# Designing a minibinder for a Roadblock/LAMTOR2 domain

How can one binder surface cover greasy side chains while satisfying the polar groups between them? This site on a bacterial Roadblock/LAMTOR2 domain-containing protein poses that problem, with leucines and a phenylalanine lying among threonines, a glutamine and charged residues. The 78-residue minibinder meets this mostly helical surface with two helices. Nothing here is measured in an assay; all structures and binding effects are a model's predictions.

Target sequence: MLPEALLDRIFQLSPRVRYAAVRVGTQLWVRQREGIANASAAETDRFEELLVNPALLTLVTQRGAIDCGGARCLLVRYGQCFQFVRAWADGHVSVALDPAADVIGLAGQLDGLLEGMAS

Starting binder: NALLRRMRSAGQQALSDFKGHEQVARDFKAEYEEKVRKTGSDMAKFMVKFAEGRIKILKALQKATRAEIEMAERLLAQ

Modelled complex:
Amino acid sequence: MLPEALLDRIFQLSPRVRYAAVRVGTQLWVRQREGIANASAAETDRFEELLVNPALLTLVTQRGAIDCGGARCLLVRYGQCFQFVRAWADGHVSVALDPAADVIGLAGQLDGLLEGMAS
Amino acid sequence: NALLRRMRSAGQQALSDFKGHEQVARDFKAEYEEKVRKTGSDMAKFMVKFAEGRIKILKALQKATRAEIEMAERLLAQ
């Protein structure tokens, strides 16, 4: 599936989706919901997706492969959002959720969506 | 020892990943160095510094991961 179509599907899951990014190799597709309060800057979002999230995923993937049944996703609570991050294809998907969101339920929906889209 | 073998293989995969992440950070740095050259942007200067720091971190992670793999190999050889 094309990254733009995946972004469409992610934003359709909930109005609580503030931002999503799809990284495939070295390419990055980013979408942010208009008018959200306390939106992060595009430059720091790019730094996060290319230089921070990949390293975090590698660390938890290494840990999970040892004796935790593999890594599924990361959920990080920042002051302004929850951030879901999961490996997908040869990159990852990252989704920022409003703090009032049903984060565990949405993480399950995101896992299901991404397992169904194996590329 | 099944645990040691899993630690070795997980480390080998992580090492491969960190090498790739280092290359992405180097490409990111080069991208923002060009923006500094063209515009003089202070934000671009910050991004170069962030990338430099990430490259150092990724090299340190590779060194640690190599040491982990080597230890697992030594213990498995016993």

Each trial makes its swaps in the working design, the best binder so far, and is judged against it.

## The central patch and its flanks

Q: Trial 1 pairs V24S in binder helix 1 with L58F in helix 2. V24 grazes target T26, L50 and L51, while L58 grazes target A55. What is the effect?

A: Predicted affinity is lower, and the swaps are dropped. F58 rests against target L51 and A55, while S24 only brushes the two leucines. Serine may suit these greasy neighbors poorly, or phenylalanine may crowd them.

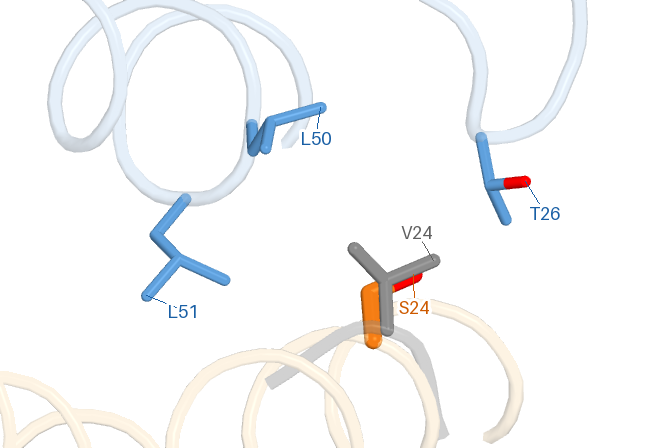
V24S near target T26, L50 and L51, with the old side chain gray, the new one orange and target residues blue. Each close-up shows one of several predicted models, with close polar atoms joined by dashes; a bond that most other predictions lack is treated as absent in the text.

Q: Trial 2 combines L3Y and M47R. Binder L3 skims target I66 and D67, and M47 lies against target E43. How does the pair fare?

A: It is predicted to be neutral and is not kept. Y3 settles on target I66. R47 contacts target E43 without a salt bridge, which may be why its charge brings no evident gain. Binder M43 loses target E43, while binder R54 gains target V52.

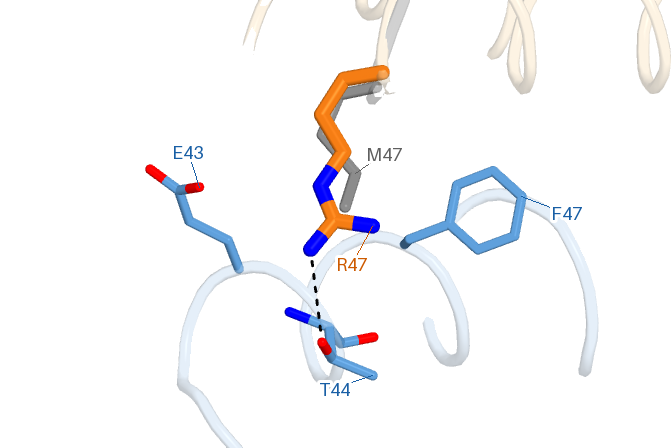
M47R with target E43, T44 and F47.

Q: Binder E31 forms a salt bridge with target R46, and binder E68 hydrogen-bonds to target Q62. What follows from E31D and E68M in trial 3?

A: The pair is computed to be unfavorable and is discarded. D31 keeps the salt bridge, but M68 loses the hydrogen bond, and binder R6 stops packing against target I66. The missing bond is a plausible cause, though neither swap is isolated.

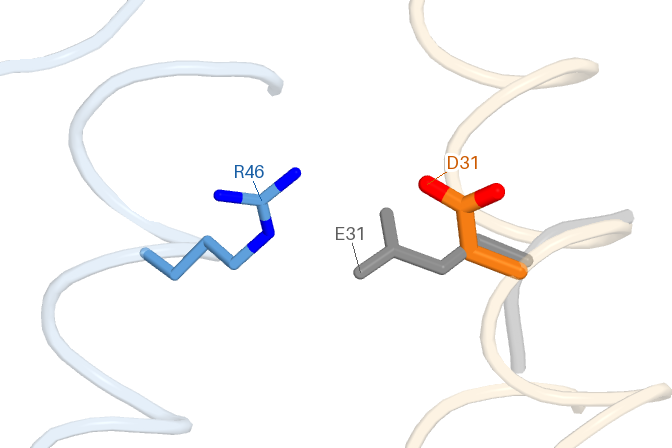
E31D with target R46.

Q: Binder A25, in helix 1, just reaches target L51. What does A25I do in trial 4?

A: Predicted affinity is much lower, so alanine stays. I25 presses on target L51 and binder Y32 meets target E43, but binder F28 loses target F47. The branched side chain probably disturbs the fit of its neighbors.

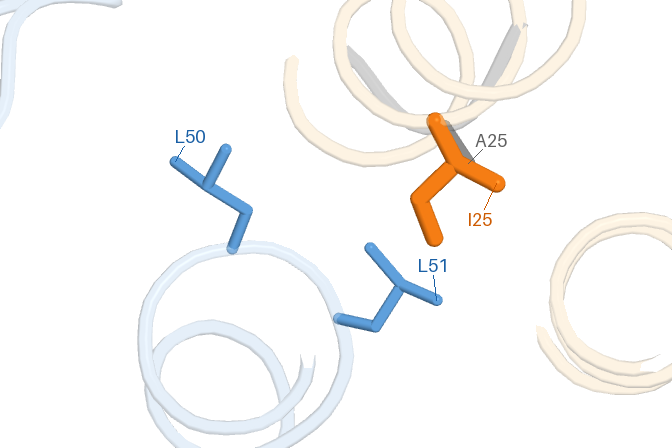
A25I with target L50 and L51.

Q: Trial 5 makes F18V, where the binder's ring lies across target T58 and L59. What happens?

A: The swap is predicted to be strongly deleterious and is dropped. V18 hardly reaches target T58, and binder D17 loses its hydrogen bond to that threonine. Although binder L61 picks up target L59, valine seems unable to fill the ring's space.

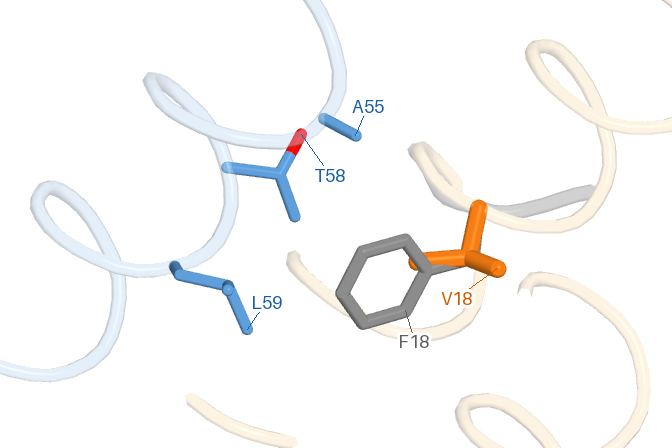
F18V with target A55, T58 and L59.

## Helix 2 opposite target E43, F47 and L51

Q: Binder M47 leans on target E43. How does M47I fare in trial 6?

A: It is computed to be unfavorable, and methionine remains. I47 still contacts target E43, while binder M43 no longer does. That loss also occurs in neutral trial 2, so the contacts do not explain this result.

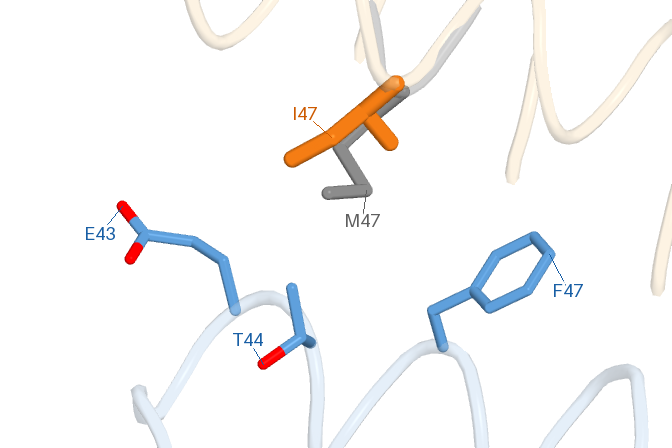
M47I with target E43, T44 and F47.

Q: Binder R54 lies against target L51. What comes of R54M in trial 7?

A: Predicted affinity is higher, and M54 enters the working design. It covers both target F47 and L51, and binder Y32 gains a hydrogen bond to target R46. A long, uncharged chain likely suits this hydrophobic patch better than arginine, whose charge is costly to bury.

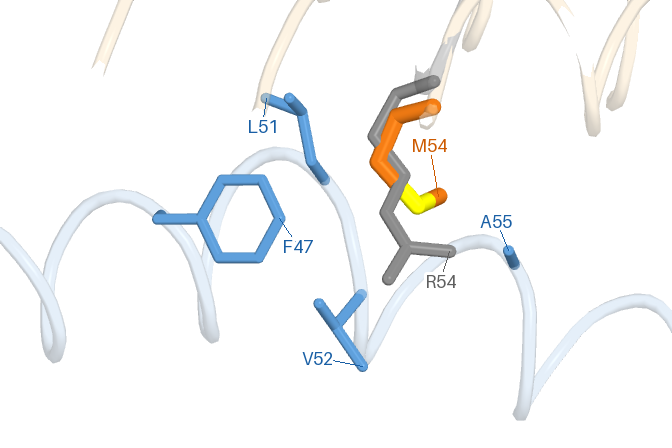
R54M with target F47, L51, V52 and A55.

Q: With binder M54 now touching target F47 and L51, what does M54V do in trial 8?

A: It is predicted to be deleterious, so M54 stays. Valine touches the same residues, but the bond from binder Y32 to target R46 disappears. Hydrophobicity alone appears insufficient, and methionine's reach or flexibility may matter.

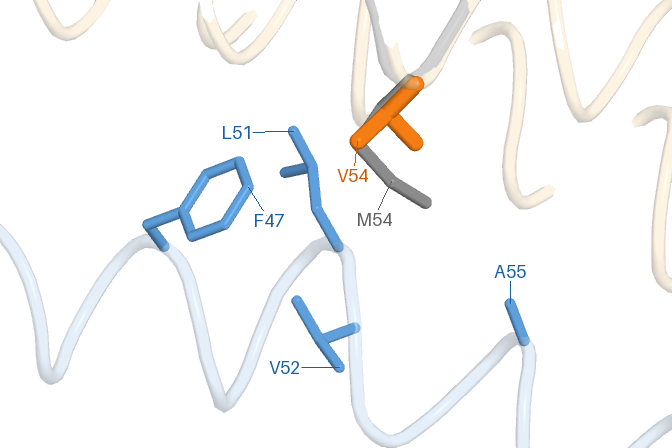
M54V with target F47, L51, V52 and A55.

## Helix 1 opposite target P54 and T58

Q: Binder H21 rests on target P54 and hydrogen-bonds to both its backbone and target T58. What is the effect of H21N in trial 9?

A: The swap is computed to be highly unfavorable and is discarded. N21 keeps the packing and the bond to target T58 but misses the backbone, and binder D17 loses its own bond to that threonine. Asparagine is probably too short to bridge both partners.

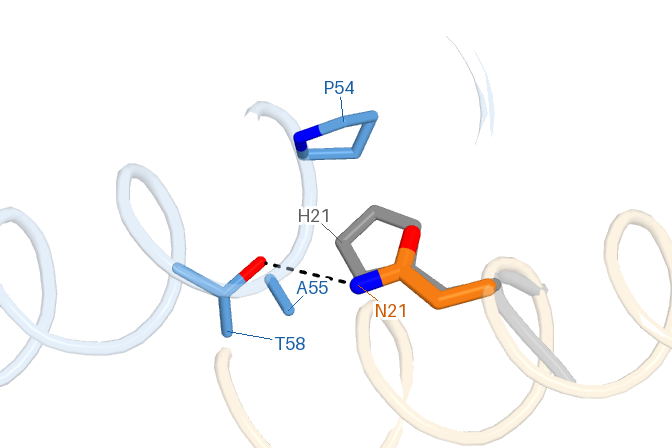
H21N with target P54, A55 and T58.

Q: Trial 10 joins D17Y with M47H. Binder D17 touches and hydrogen-bonds to target T58, while M47 contacts target E43. What results?

A: Predicted affinity is far lower, and neither swap is kept. Y17 touches target T58 without bonding. H47 adds a bond to the backbone of target E43, binder M43 loses that residue, and binder M54 reaches target V52. Losing aspartate's bond may contribute, but the two effects cannot be separated.

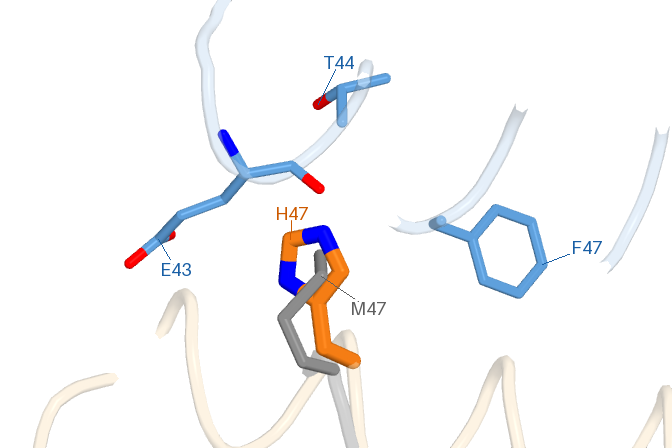
M47H with target E43, T44 and F47.

Q: Binder A10 sits against target Q62, and H21 bridges target P54 and T58. How do A10V and H21T fare in trial 11?

A: Together they are predicted to be deleterious and are dropped. V10 adds target A65, and binder V24 and M54 gain packing, but T21 makes neither of histidine's hydrogen bonds. Binder D17 also loses its bond, and binder M7 leaves target I66. These losses seem to outweigh the added packing.

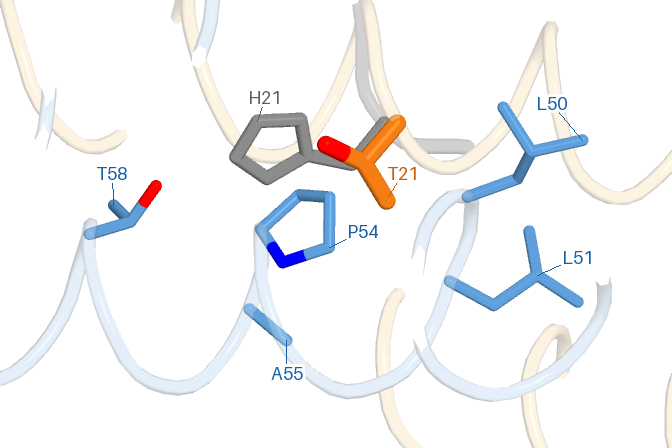
H21T with target L50, L51, P54, A55 and T58.

Q: Trial 12 makes H21Q at that same bridging position, along with F50L, where the binder's ring meets target F47. What happens?

A: The pair is predicted to be beneficial, and both swaps join the working design. Q21 retains both hydrogen bonds, binder L50 still contacts target F47, and binder V24 shifts from target L50 to L51. Glutamine plausibly matches histidine's reach where asparagine and threonine fall short, but either swap could supply the gain.

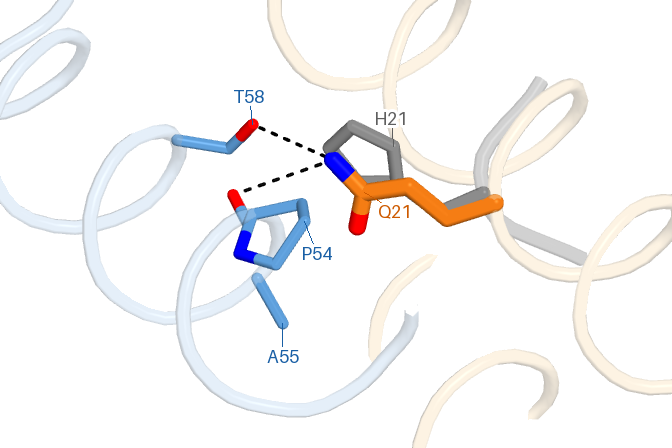
H21Q with target P54, A55 and T58.

## Around target F47

Q: Binder L50 now lies against target F47. What does L50M do in trial 13?

A: Predicted affinity is about the same, so leucine stays. M50 makes the same contact, suggesting that this position accepts more than one hydrophobic shape.

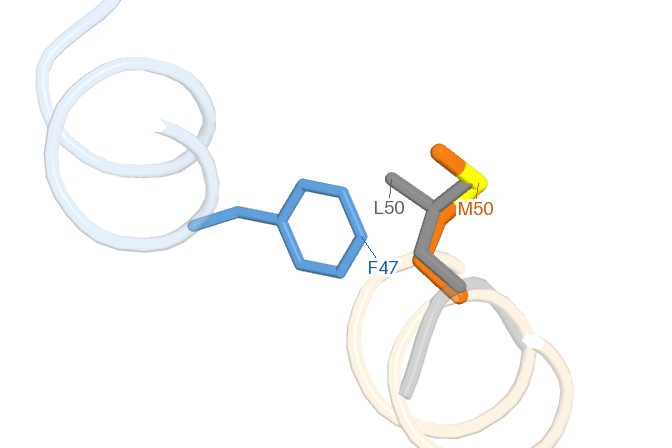
L50M with target F47.

Q: Trial 14 repeats L50M opposite target F47 and adds E70K, at a helix 2 position with no lasting target contact. What is the outcome?

A: The combination is predicted to be neutral and is not adopted. M50 keeps target F47, and binder Y32 gains target E43. K70 finds no stable target partner, which probably explains why reversing the charge matters little.

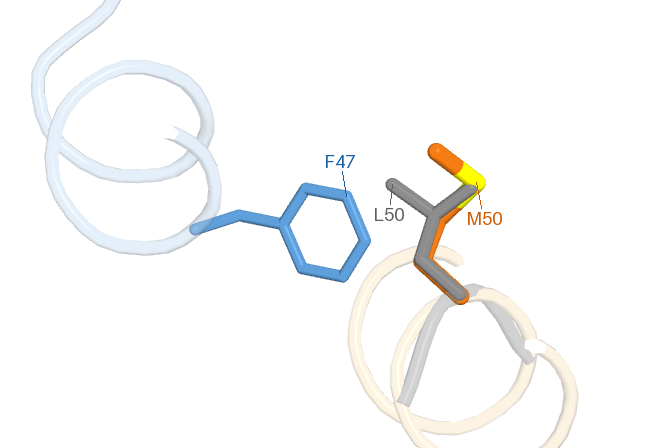
L50M beside target F47.

## Across both binder helices

Q: Binder F18 covers target T58 and L59, and M47 meets target E43. What follows from F18I and M47I in trial 15?

A: The pair is computed to be unfavorable and is dropped. I18 keeps target T58 but cedes target L59 to binder L61. I47 adds target T44, while binder V24 loses target L51. Both swaps may contribute, since M47I and F18V each lower predicted affinity alone.

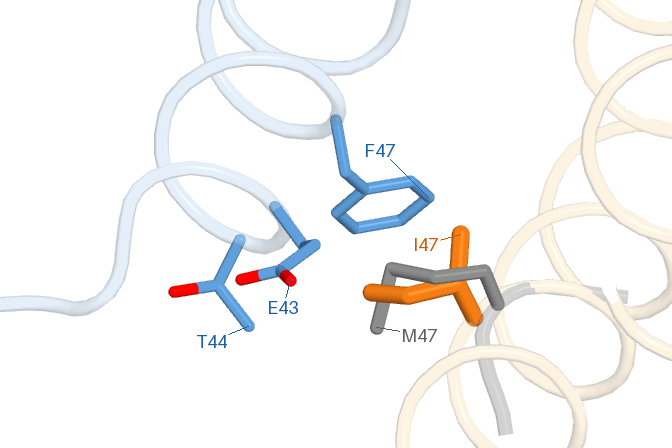
M47I beside target E43, T44 and F47.

Q: Trial 16 combines V24A and M54Q. Binder V24 contacts target L51, and M54 spans target F47, L51 and V52. How does the design respond?

A: Predicted affinity is lower, and the working design stands. A24 only grazes target L51. Q54 touches that leucine and bonds to its backbone, but gives up target F47 and V52. The new bond apparently cannot repay the lost hydrophobic packing.

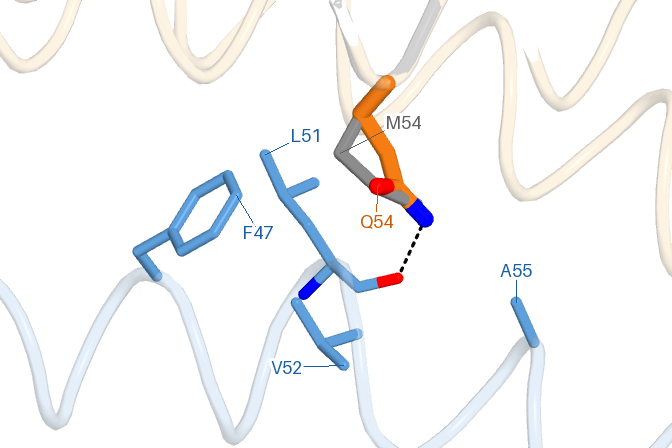
M54Q with target F47, L51, V52 and A55.

Q: Binder R5, in helix 1, has no persistent target contact. What does R5E do in trial 17?

A: It is predicted to be neutral, and arginine remains. E5 also stays clear of the target, so charge here probably has little influence.

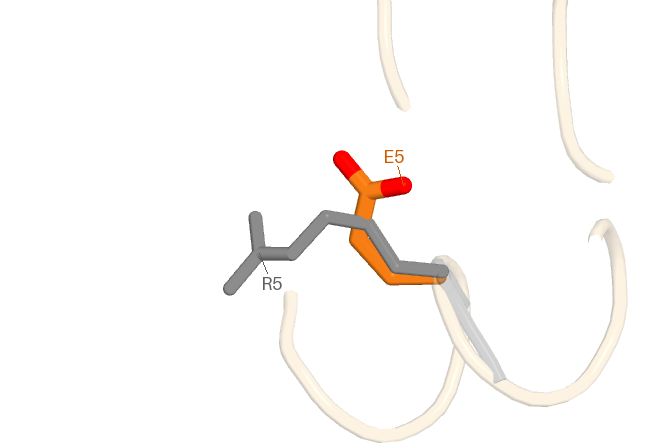
R5E, with no target residue near enough to draw.

Q: Trial 18 pairs F18M with E31D. Binder F18 rests on target T58 and L59, and E31 forms a salt bridge with target R46. What results?

A: The swaps are predicted to be deleterious and are discarded. M18 merely brushes target T58, leaving target L59 to binder L61. Binder D31 and Y32 both lose their hold on target R46. Reduced packing and lost polar bonds could each be responsible, although D31 does keep the bridge in trial 3.

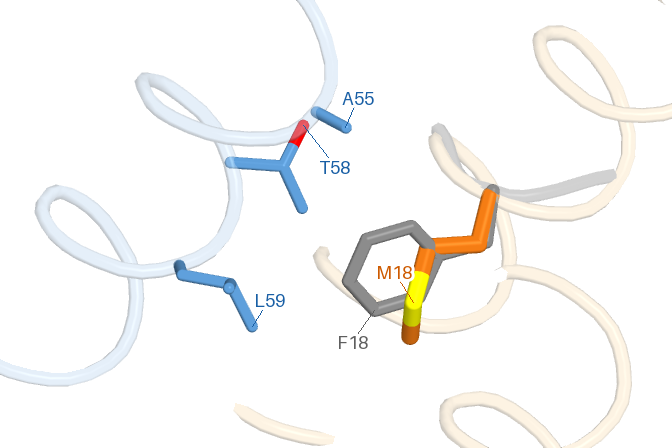
F18M with target A55, T58 and L59.

## The whole interface

The best design carries R54M, H21Q and F50L. Its predicted affinity is much higher than the starting binder's, and its interface is modelled with confidence.

Final binder: NALLRRMRSAGQQALSDFKGQEQVARDFKAEYEEKVRKTGSDMAKFMVKLAEGMIKILKALQKATRAEIEMAERLLAQ

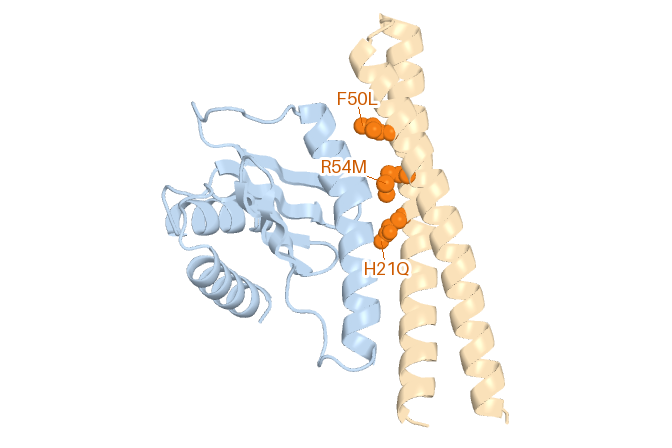
The final complex, with the target pale blue, the binder pale orange and side chains that differ from the start as orange spheres.

The predictions favor a binder that covers the target's hydrophobic center while keeping the polar bonds around it. Binder position 54 prefers a long, flexible, nonpolar methionine over target F47, L51 and V52. Position 18 prefers phenylalanine across target T58 and L59, and position 25 prefers small alanine beside target L51. Binder V24 and F28 complete this patch, position 50 accepts leucine or methionine, and nothing tried at 47 improves on methionine.

Among polar contacts, the predictions favor a side chain at binder position 21, such as glutamine, that reaches both the backbone of target P54 and target T58. They also support keeping binder D17, E31 and E68 opposite target T58, R46 and Q62, respectively, though that evidence comes from paired swaps. On the binder, they argue against isoleucine at 25 or 47, short side chains at 21, removing the ring at 18, and charged, polar or short residues at 54.